# Redesigning a minibinder for a DUF2441 protein

The target is a DUF2441 domain-containing protein from Negativicutes.

Target sequence: MDQVKDEIFYHIGTFKEGQREVIGKKVNPFFKSFDNFGYTGAIGWNQCVELLKEYQLYARERIFEDIRLASFPSLPSRKTCLWLLRADHLMDKVTYWREELSPEKHLYKLSCTGNIHVADDAFLTPRFGFLPTYREDAVKYWSGEWVSKSCIHEEVLFQGEVFVIKDYGSVTDDIFSSHPELR

Starting minibinder: MKEEFKKKLDKYYDKALDPSSTDEEKKEAIEVMEIIFKIPEIVDSPDADSEESQKEIDELLEKLREFMTKR

This is the structural model for those sequences.
């Protein structure tokens, strides 16, 4: 478990400049999206595929949390964590992630005090097969094993206290032209 | 009834992982979970539109329907 104190990180999200937040107690927006998981109305089996894809993702998250609780309980939970970006290769990381994120999301500079877990997102990629495969991948993810060739696959999970230092604006804007020091 | 879809899947998920499940309960639950994981694999594959893939998807969905309507 890695501890940090007043250390600078970056985050794509929906904060406010000057905001202080304690991370690790409330369910985060990613995990809260599963609250909308549901099959409502008179829908035939033709639409079950999309529901099954959503359930597969949810089942992955259940497996990963079960393994964390059993073997790595001091690490930040994916249910309640904040995802951070480290400064190295920040432009490449923001470019990689912004296509998956809503255009209203902003890039923030944070001061963080708490603990982090650095993991390879390759172990989150669906591997087709049985639940034991996902358990194996979860152990590797929580142990910090690394298989990716690029640092853009880095996930930094955080719990603790944050202070929002600066709002650089929407990730759809040309932030790095306006702030070349972040490159 | 349809809002119970996730609850039924969760029951099979829980049985597959519960140490107290009988061998028969665990085998059935694993079969259901295999179907759930395999359908997205086929749908996302490069040959998803083939007649073979579409037939396999239909067979898996029919098996899942049988489990989901079981009394």
């Amino acid at each position: 478990m890695d501890q940090v104190k007043d250390e600078i990180f970056y985050h794509i999200g929906t904060f406010k400049e000057g905001q202080r937040e304690v991370i690790g107690k409330k369910v985060n927006p990613f995990f809260k999206s599963f609250d909308n998981f549901g099959y409502t109305g008179a829908i035939g089996w033709n639409q079950c595929v999309e529901l099954l894809k959503e359930y597969q993702l949810y089942a992955r998250e259940r497996i990963f949390e079960d393994i964390r609780l059993a073997s790595f309980p001091s690490l930040p939970s994916r249910k309640t964590c904040l995802w951070l970006l480290r400064a190295d290769h920040l432009m490449d990381k923001v470019t990689y992630w912004r296509e998956e994120l809503s255009p209203e999301k902003h890039l923030y500079k944070l001061s963080c005090t708490g603990n982090i877990h650095v993991a390879d997102d390759a172990f989150l990629t669906p591997r087709f097969g049985f639940l034991p495969t996902y358990r194996e991948d979860a152990v590797k993810y929580w142990s910090g094993e690394w298989v990716s060739k690029s640092c853009i696959h880095e996930e930094v999970l955080f719990q603790g206290e944050v202070f929002v230092i600066k709002d650089y604006g929407s990730v759809t804007d040309d932030i790095f032209s306006s702030h070349p020091e972040l490159r | 009834m349809k809002e119970e879809f996730k609850k039924k899947l969760d029951k099979y998920y829980d049985k597959a992982l519960d140490p107290s499940s009988t061998d028969e309960e665990k085998k059935e639950a694993i079969e259901v979970m295999e179907i759930i994981f395999k359908i997205p694999e086929i749908v996302d594959s490069p040959d998803a539109d083939s007649e073979e893939s579409q037939k396999e998807i239909d067979e898996l969905l029919e098996k899942l329907r049988e489990f989901m309507t079981k009394r």

All structures and binding effects here come from computational predictions, not measurements.

## 1. V43A/R65F

Binder V43 rests against target V49 and K53, while binder R65 only grazes target W45. For this variant, we'd expect stronger binding than the starting design's, making it the running best.

A43 nearly lets go, but F65 settles against target W45 and C48. Covering the tryptophan with an aromatic ring may explain the gain, though neither change is tested alone.

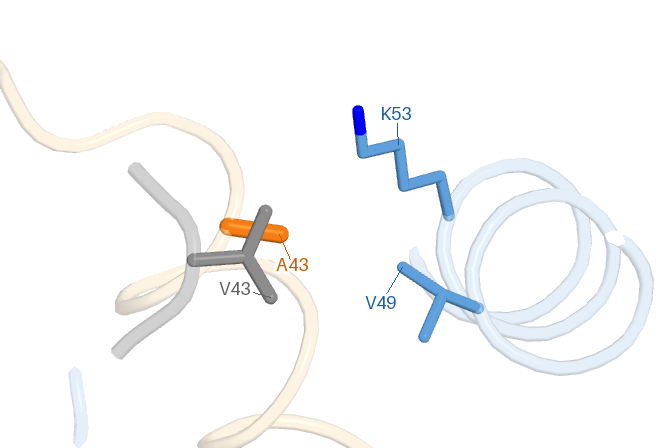
V43A beside target V49 and K53, with the old side chain gray, the new one orange and target residues blue. These views use one predicted model apiece and draw its polar contacts as dashes; only those that persist from model to model count as bonds in the text.

## 2. K2A/Y13L/E41I/L61E

Binder K2 lies along target G38 to T40, and Y13 touches target A59, R62, I63 and F130 while hydrogen-bonding to D66. Binder E41 brushes target F128, and L61 meets target W45. Predicted outcome: a large gain of affinity, so all four changes carry forward.

I41 now covers target P126 to F128, and L13 reaches target Y55 and Y58. Binder A2 makes little contact, and E61 stays on the tryptophan. Better nonpolar packing plausibly outweighs the lost hydrogen bonds.

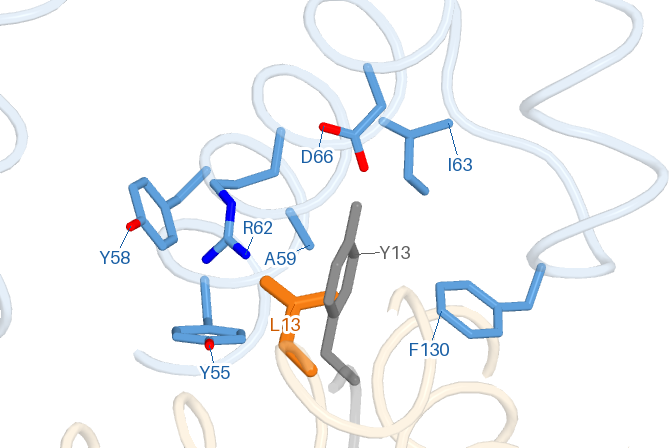
Y13L among target Y55, Y58, A59, R62 and F130.

## 3. P40N/I41A

Binder P40 sits against target L52, K53 and Q56, and I41 against the target's P126 to F128 loop. The variant shows essentially unchanged predicted binding, and the running best stays.

N40 hydrogen-bonds to target Q56 and the L52 backbone, while A41 retains only target F128. The new bonds may offset the lost packing.

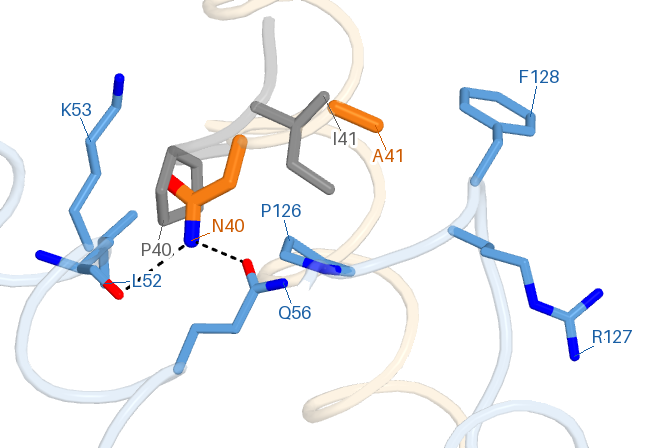
P40N/I41A beside target L52, Q56 and F128.

## 4. F37Y/I39T/P40N

In binder helix 2, F37 nestles among target Q56, A59, F130 and Y134, while I39 and P40 both touch target L52. We'd expect binding far weaker than the running best's.

Y37 moves to target P126 to F128, perhaps because its hydroxyl suits the old site poorly. T39 also offers target L52 a more polar surface. These two are likelier culprits than P40N, which variant 3 tolerates.

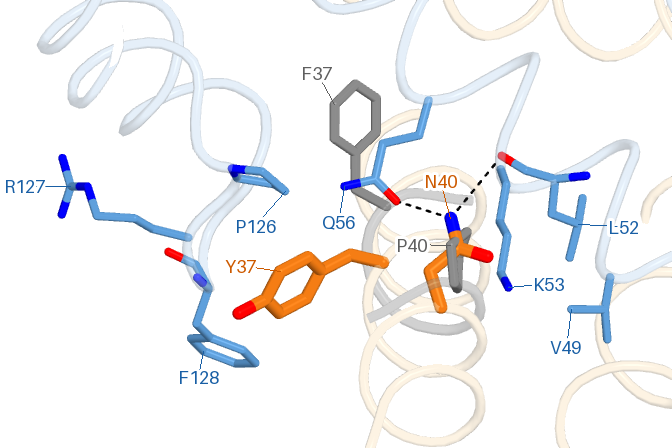
F37Y and P40N with target L52, Q56 and P126 to F128.

## 5. E34M/F37L/K38I/E61F

Binder E34 grazes target F130, F37 lies between target Q56 and F130, K38 meets target F128, and E61 meets target W45. The predicted outcome is a large loss of affinity.

No reliable bound arrangement emerges, so contacts cannot explain why this greasier surface fares badly.

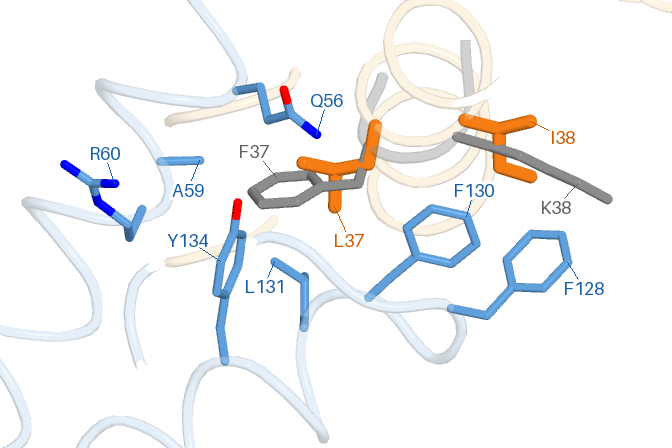
F37L and K38I with target Q56, F128, F130 and Y134.

## 6. M1V/K6V/L9V/L64V

Binder M1 has no lasting contact, while K6, L9 and L64 touch target F37, Y55 and L52, respectively. The variant shows much poorer predicted binding.

V9 still touches target Y55 but loses its backbone hydrogen bond there, and V64 moves to target W45. Valine branches close to the backbone and favors helices less, so the changes at 6 and 9 may unsettle binder helix 1.

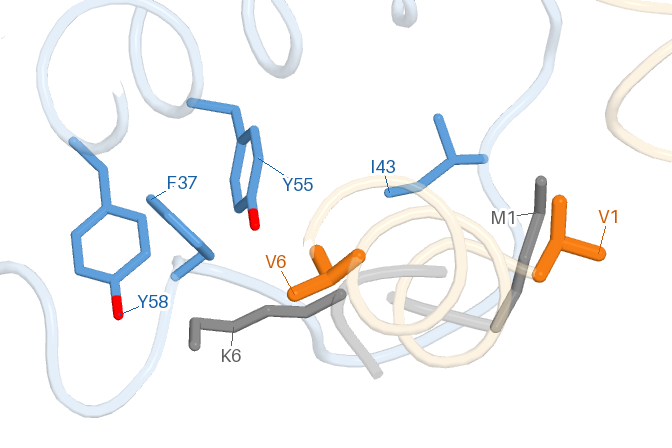
K6V and M1V near target F37, I43 and Y55.

## 7. F37K/I41E/D44E/E61I

Binder F37 and I41 cover nonpolar target residues including F130 and F128. D44 forms a salt bridge with target K53, and E61 touches target W45. Here we'd expect weaker binding than the running best's.

The binder shifts: K37 loses the aromatic partners and E41 leaves the target loop. E44 keeps the bridge but approaches negatively charged target E50. Putting charges against nonpolar patches probably contributes.

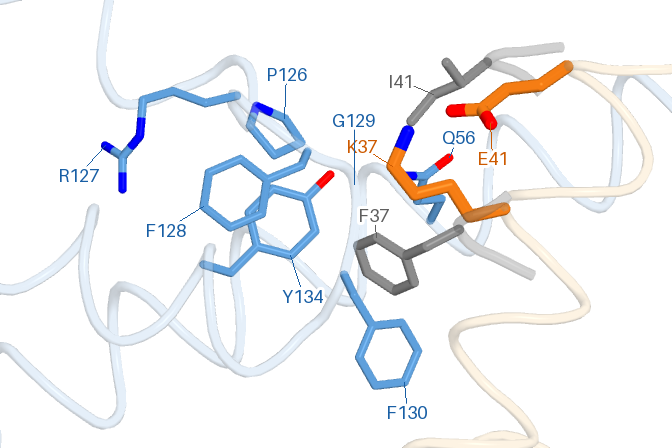
F37K and I41E beside target Q56, F128 and F130.

## 8. A16E/K38R/P40A/D58E

Binder A16 touches target F130, K38 touches target F128, and P40 meets target L52, K53 and Q56. Binder D58 has no regular partner. Predicted outcome: about the same affinity, and nothing is kept.

E16 gains a salt bridge to target R135, while R38 disengages and A40 loses target L52. Gains and losses may cancel.

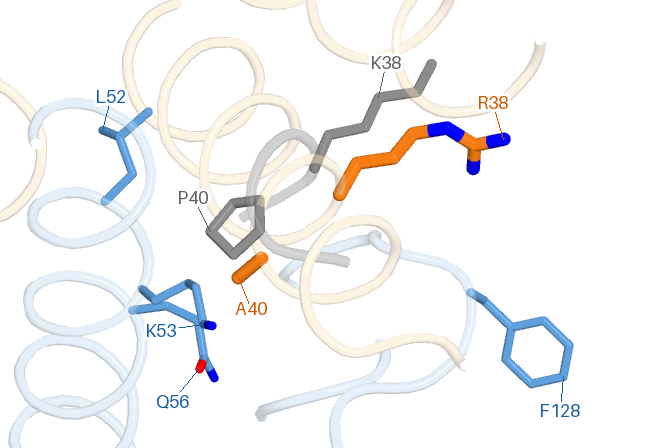
P40A and K38R with target L52, K53, Q56 and F128.

## 9. I30T/F37M/L64V

Binder I30 skims target F130, F37 contacts target Q56, A59, F130 and Y134, and L64 leans on target L52. This variant shows better predicted binding and becomes the running best.

M37 spans target Y55, Q56 and F130, T30 reaches target L131, and V64 meets target W45. Flexible, nonpolar methionine may fit better than a rigid ring, although the credit cannot be divided.

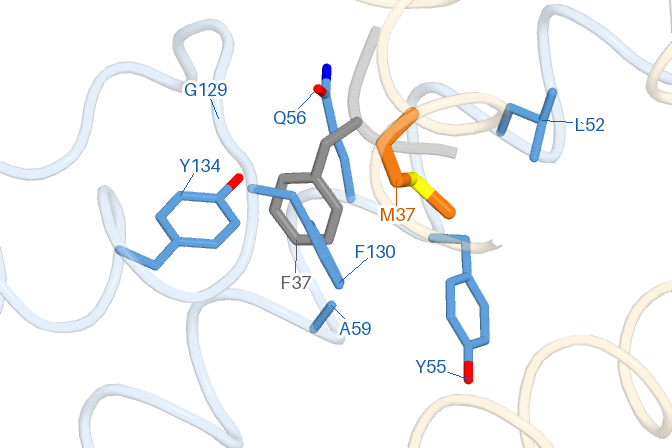
F37M among target Y55, Q56, F130 and Y134.

## 10. L13M/T30Q/E34A

Binder L13 contacts target Y55, A59, R62 and F130, while T30 and E34 line the target's G129 to L131 stretch. We'd expect binding on par with the running best, which stays.

M13 trades target Y55 for I63, Q30 hydrogen-bonds to the target loop's backbone, and A34 nearly loses contact. These look like even exchanges.

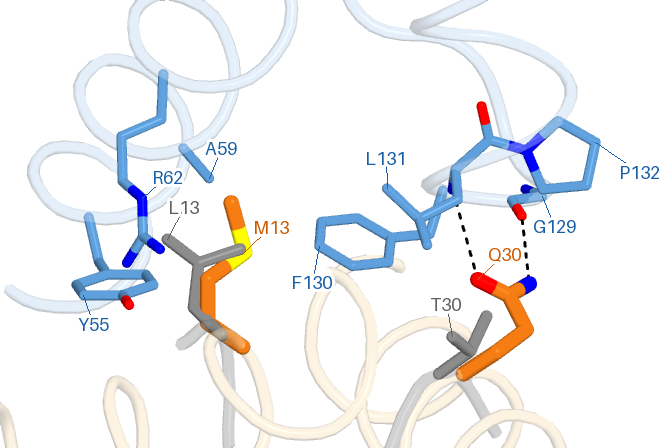
L13M and T30Q near target Y55, R62, G129 and L131.

## 11. A2K/M37F/P40N/I41E

Binder A2 now tucks against target Y39, T40 and I43, with a backbone hydrogen bond to G41. Binder M37 and P40 share target Q56, and I41 covers target P126 to F128. The prediction is a large loss of affinity.

K2 loses that backbone bond, binder F37 misses target Y55, and E41 holds only target F128. N40's added hydrogen bonds apparently cannot make up for a looser fit on both target loops.

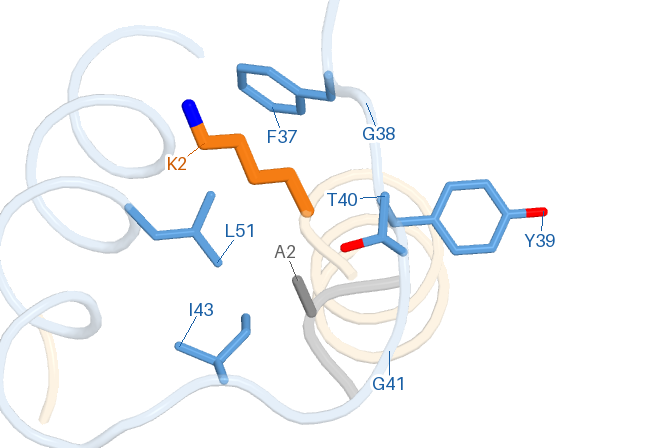
A2K beside target Y39, T40, G41 and I43.

## 12. L9I/D14R/E34D/I41M

Binder L9 touches target L52 and Y55, and D14 pairs with target R62. Binder E34 and I41 line the target's P126 to F130 loop. The variant shows far poorer modelled binding.

R14 loses the salt bridge and I9 loses its backbone bond to target Y55, while D34 and M41 stay on the loop. Reversing the charge beside a target arginine is one plausible cause.

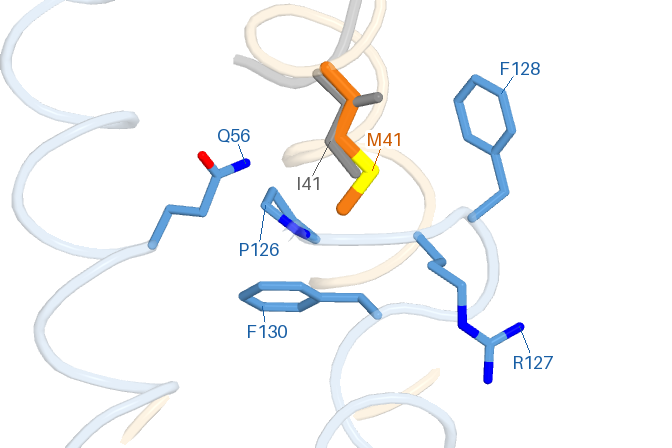
I41M against target P126, R127, F128 and F130.

## 13. A2V/P40T/D44W

Binder A2 bonds to the backbone of target G41, P40 touches target L52, K53 and Q56, and D44 pairs with target K53. We'd expect much weaker binding than the running best's.

V2 moves to target F37 and L51, losing the backbone bond. T40 loses target L52, and W44 gains packing but cannot form a salt bridge. Extra bulk seems a poor substitute for these polar links.

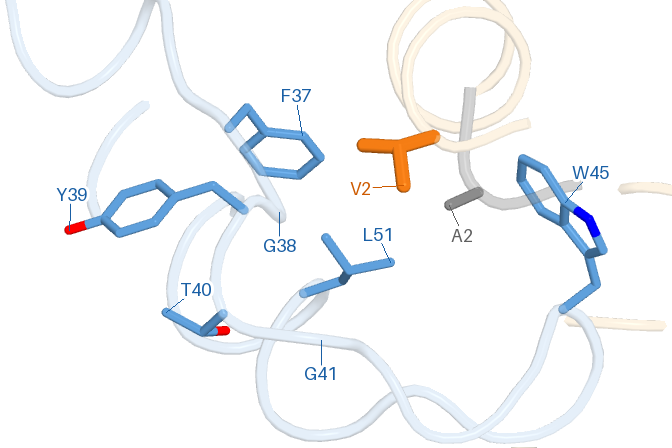
A2V with target F37, Y39, G41 and L51.

## 14. D10A/A16K

Binder D10 holds target Y55 through hydrogen bonds and packing, while A16 lightly touches target L131 and R135. Predicted outcome: a steep loss of affinity.

The complex is too uncertain to read contacts from. Alanine removes a hydrogen-bonding side chain, and lysine brings positive charge near target R135, so either could be responsible.

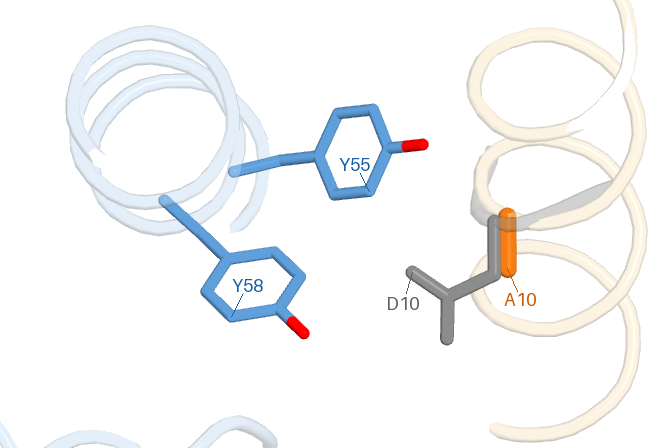
D10A beside target Y55 and Y58.

## 15. A2F/L9F/L13W/L17E

Along binder helix 1, A2 sits by target G41, L9 and L13 share target Y55, and L17 touches target R62 and I63. The variant shows much poorer computed binding.

F2 and F9 lose their backbone hydrogen bonds, and W13 loses target Y55, although E17 pairs with target R135. Three large rings may keep the helix from seating closely.

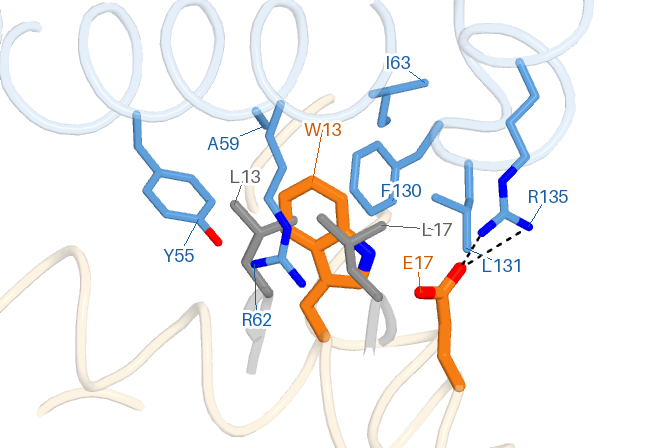
L13W and L17E among target R62, I63, F130 and R135.

## 16. L17R/E34F

Binder L17 rests on target R62 and I63, and E34 on target G129 and F130. For this pair, we'd expect binding far weaker than the running best's.

The binder cannot be placed with confidence. Repulsion between R17 and target R62 or R135 is possible, as is crowding by F34.

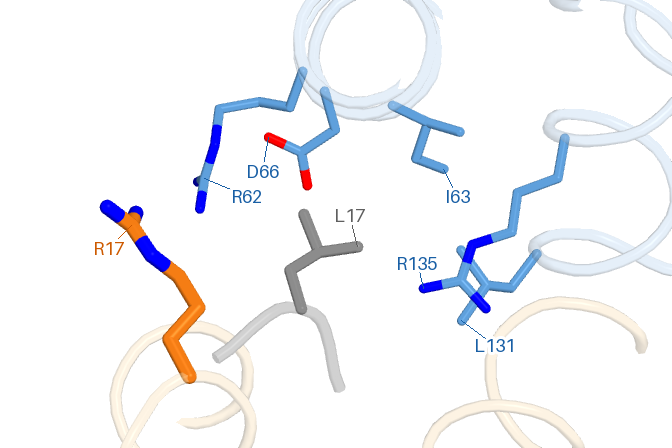
L17R laid onto the running best's pose, near target R62, I63 and R135.

## 17. D10E/D44G/E61K

Binder D10 hydrogen-bonds to target Y55, D44 pairs with target K53, and E61 lies against target W45. The predicted result is a large drop in affinity.

E10 and K61 make only glancing contact, and G44 has no stable partner. Losing the hydrogen bonds and salt bridge together probably matters, and glycine may also loosen binder helix 2.

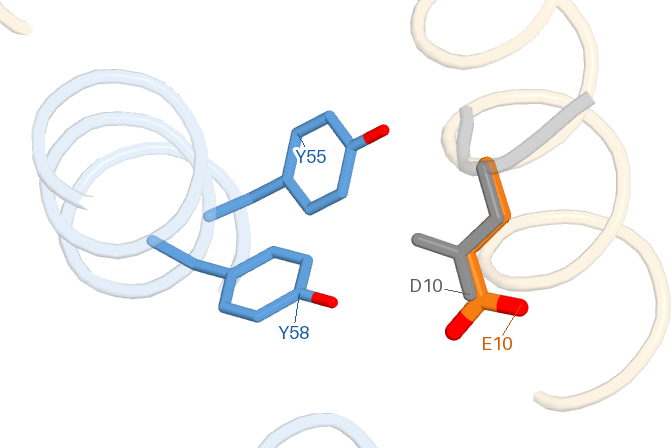
D10E beside target Y55 and Y58.

## What this target wants

The overall best is variant 9, which carries the changes from variants 1 and 2 and is predicted to bind far better than the starting design.

Final sequence: MAEEFKKKLDKYLDKALDPSSTDEEKKEATEVMEIIMKIPIIADSPDADSEESQKEIDELEEKVFEFMTKR

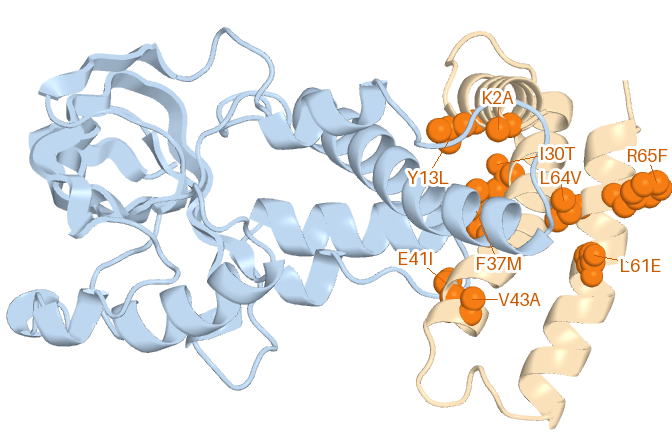
The final complex, with the target pale blue, the binder pale orange and side chains that differ from the start as orange spheres.

Every variant combines changes, so preferences at single positions remain inferences. On binder helix 1, the predictions favor a small alanine at 2, close to the target backbone at G41. Nonpolar binder F5, L9, L13 and L17 follow the target helix from C48 to I63, with methionine tolerated at 13.

On binder helix 2, they favor flexible, nonpolar methionine at 37, between target Y55 and F130, and isoleucine at 41, against target P126 to F128. Binder helix 3 covers target W45 with I57, E61 and V64. Three binder aspartates supply polar anchors: D10 to target Y55, D14 to target R62, and D44 to target K53.

The predictions disfavor variants with larger side chains at binder position 2, positive charges at 14, 16 or 17, tyrosine or lysine at 37, glutamate at 41, or replacements for those aspartates.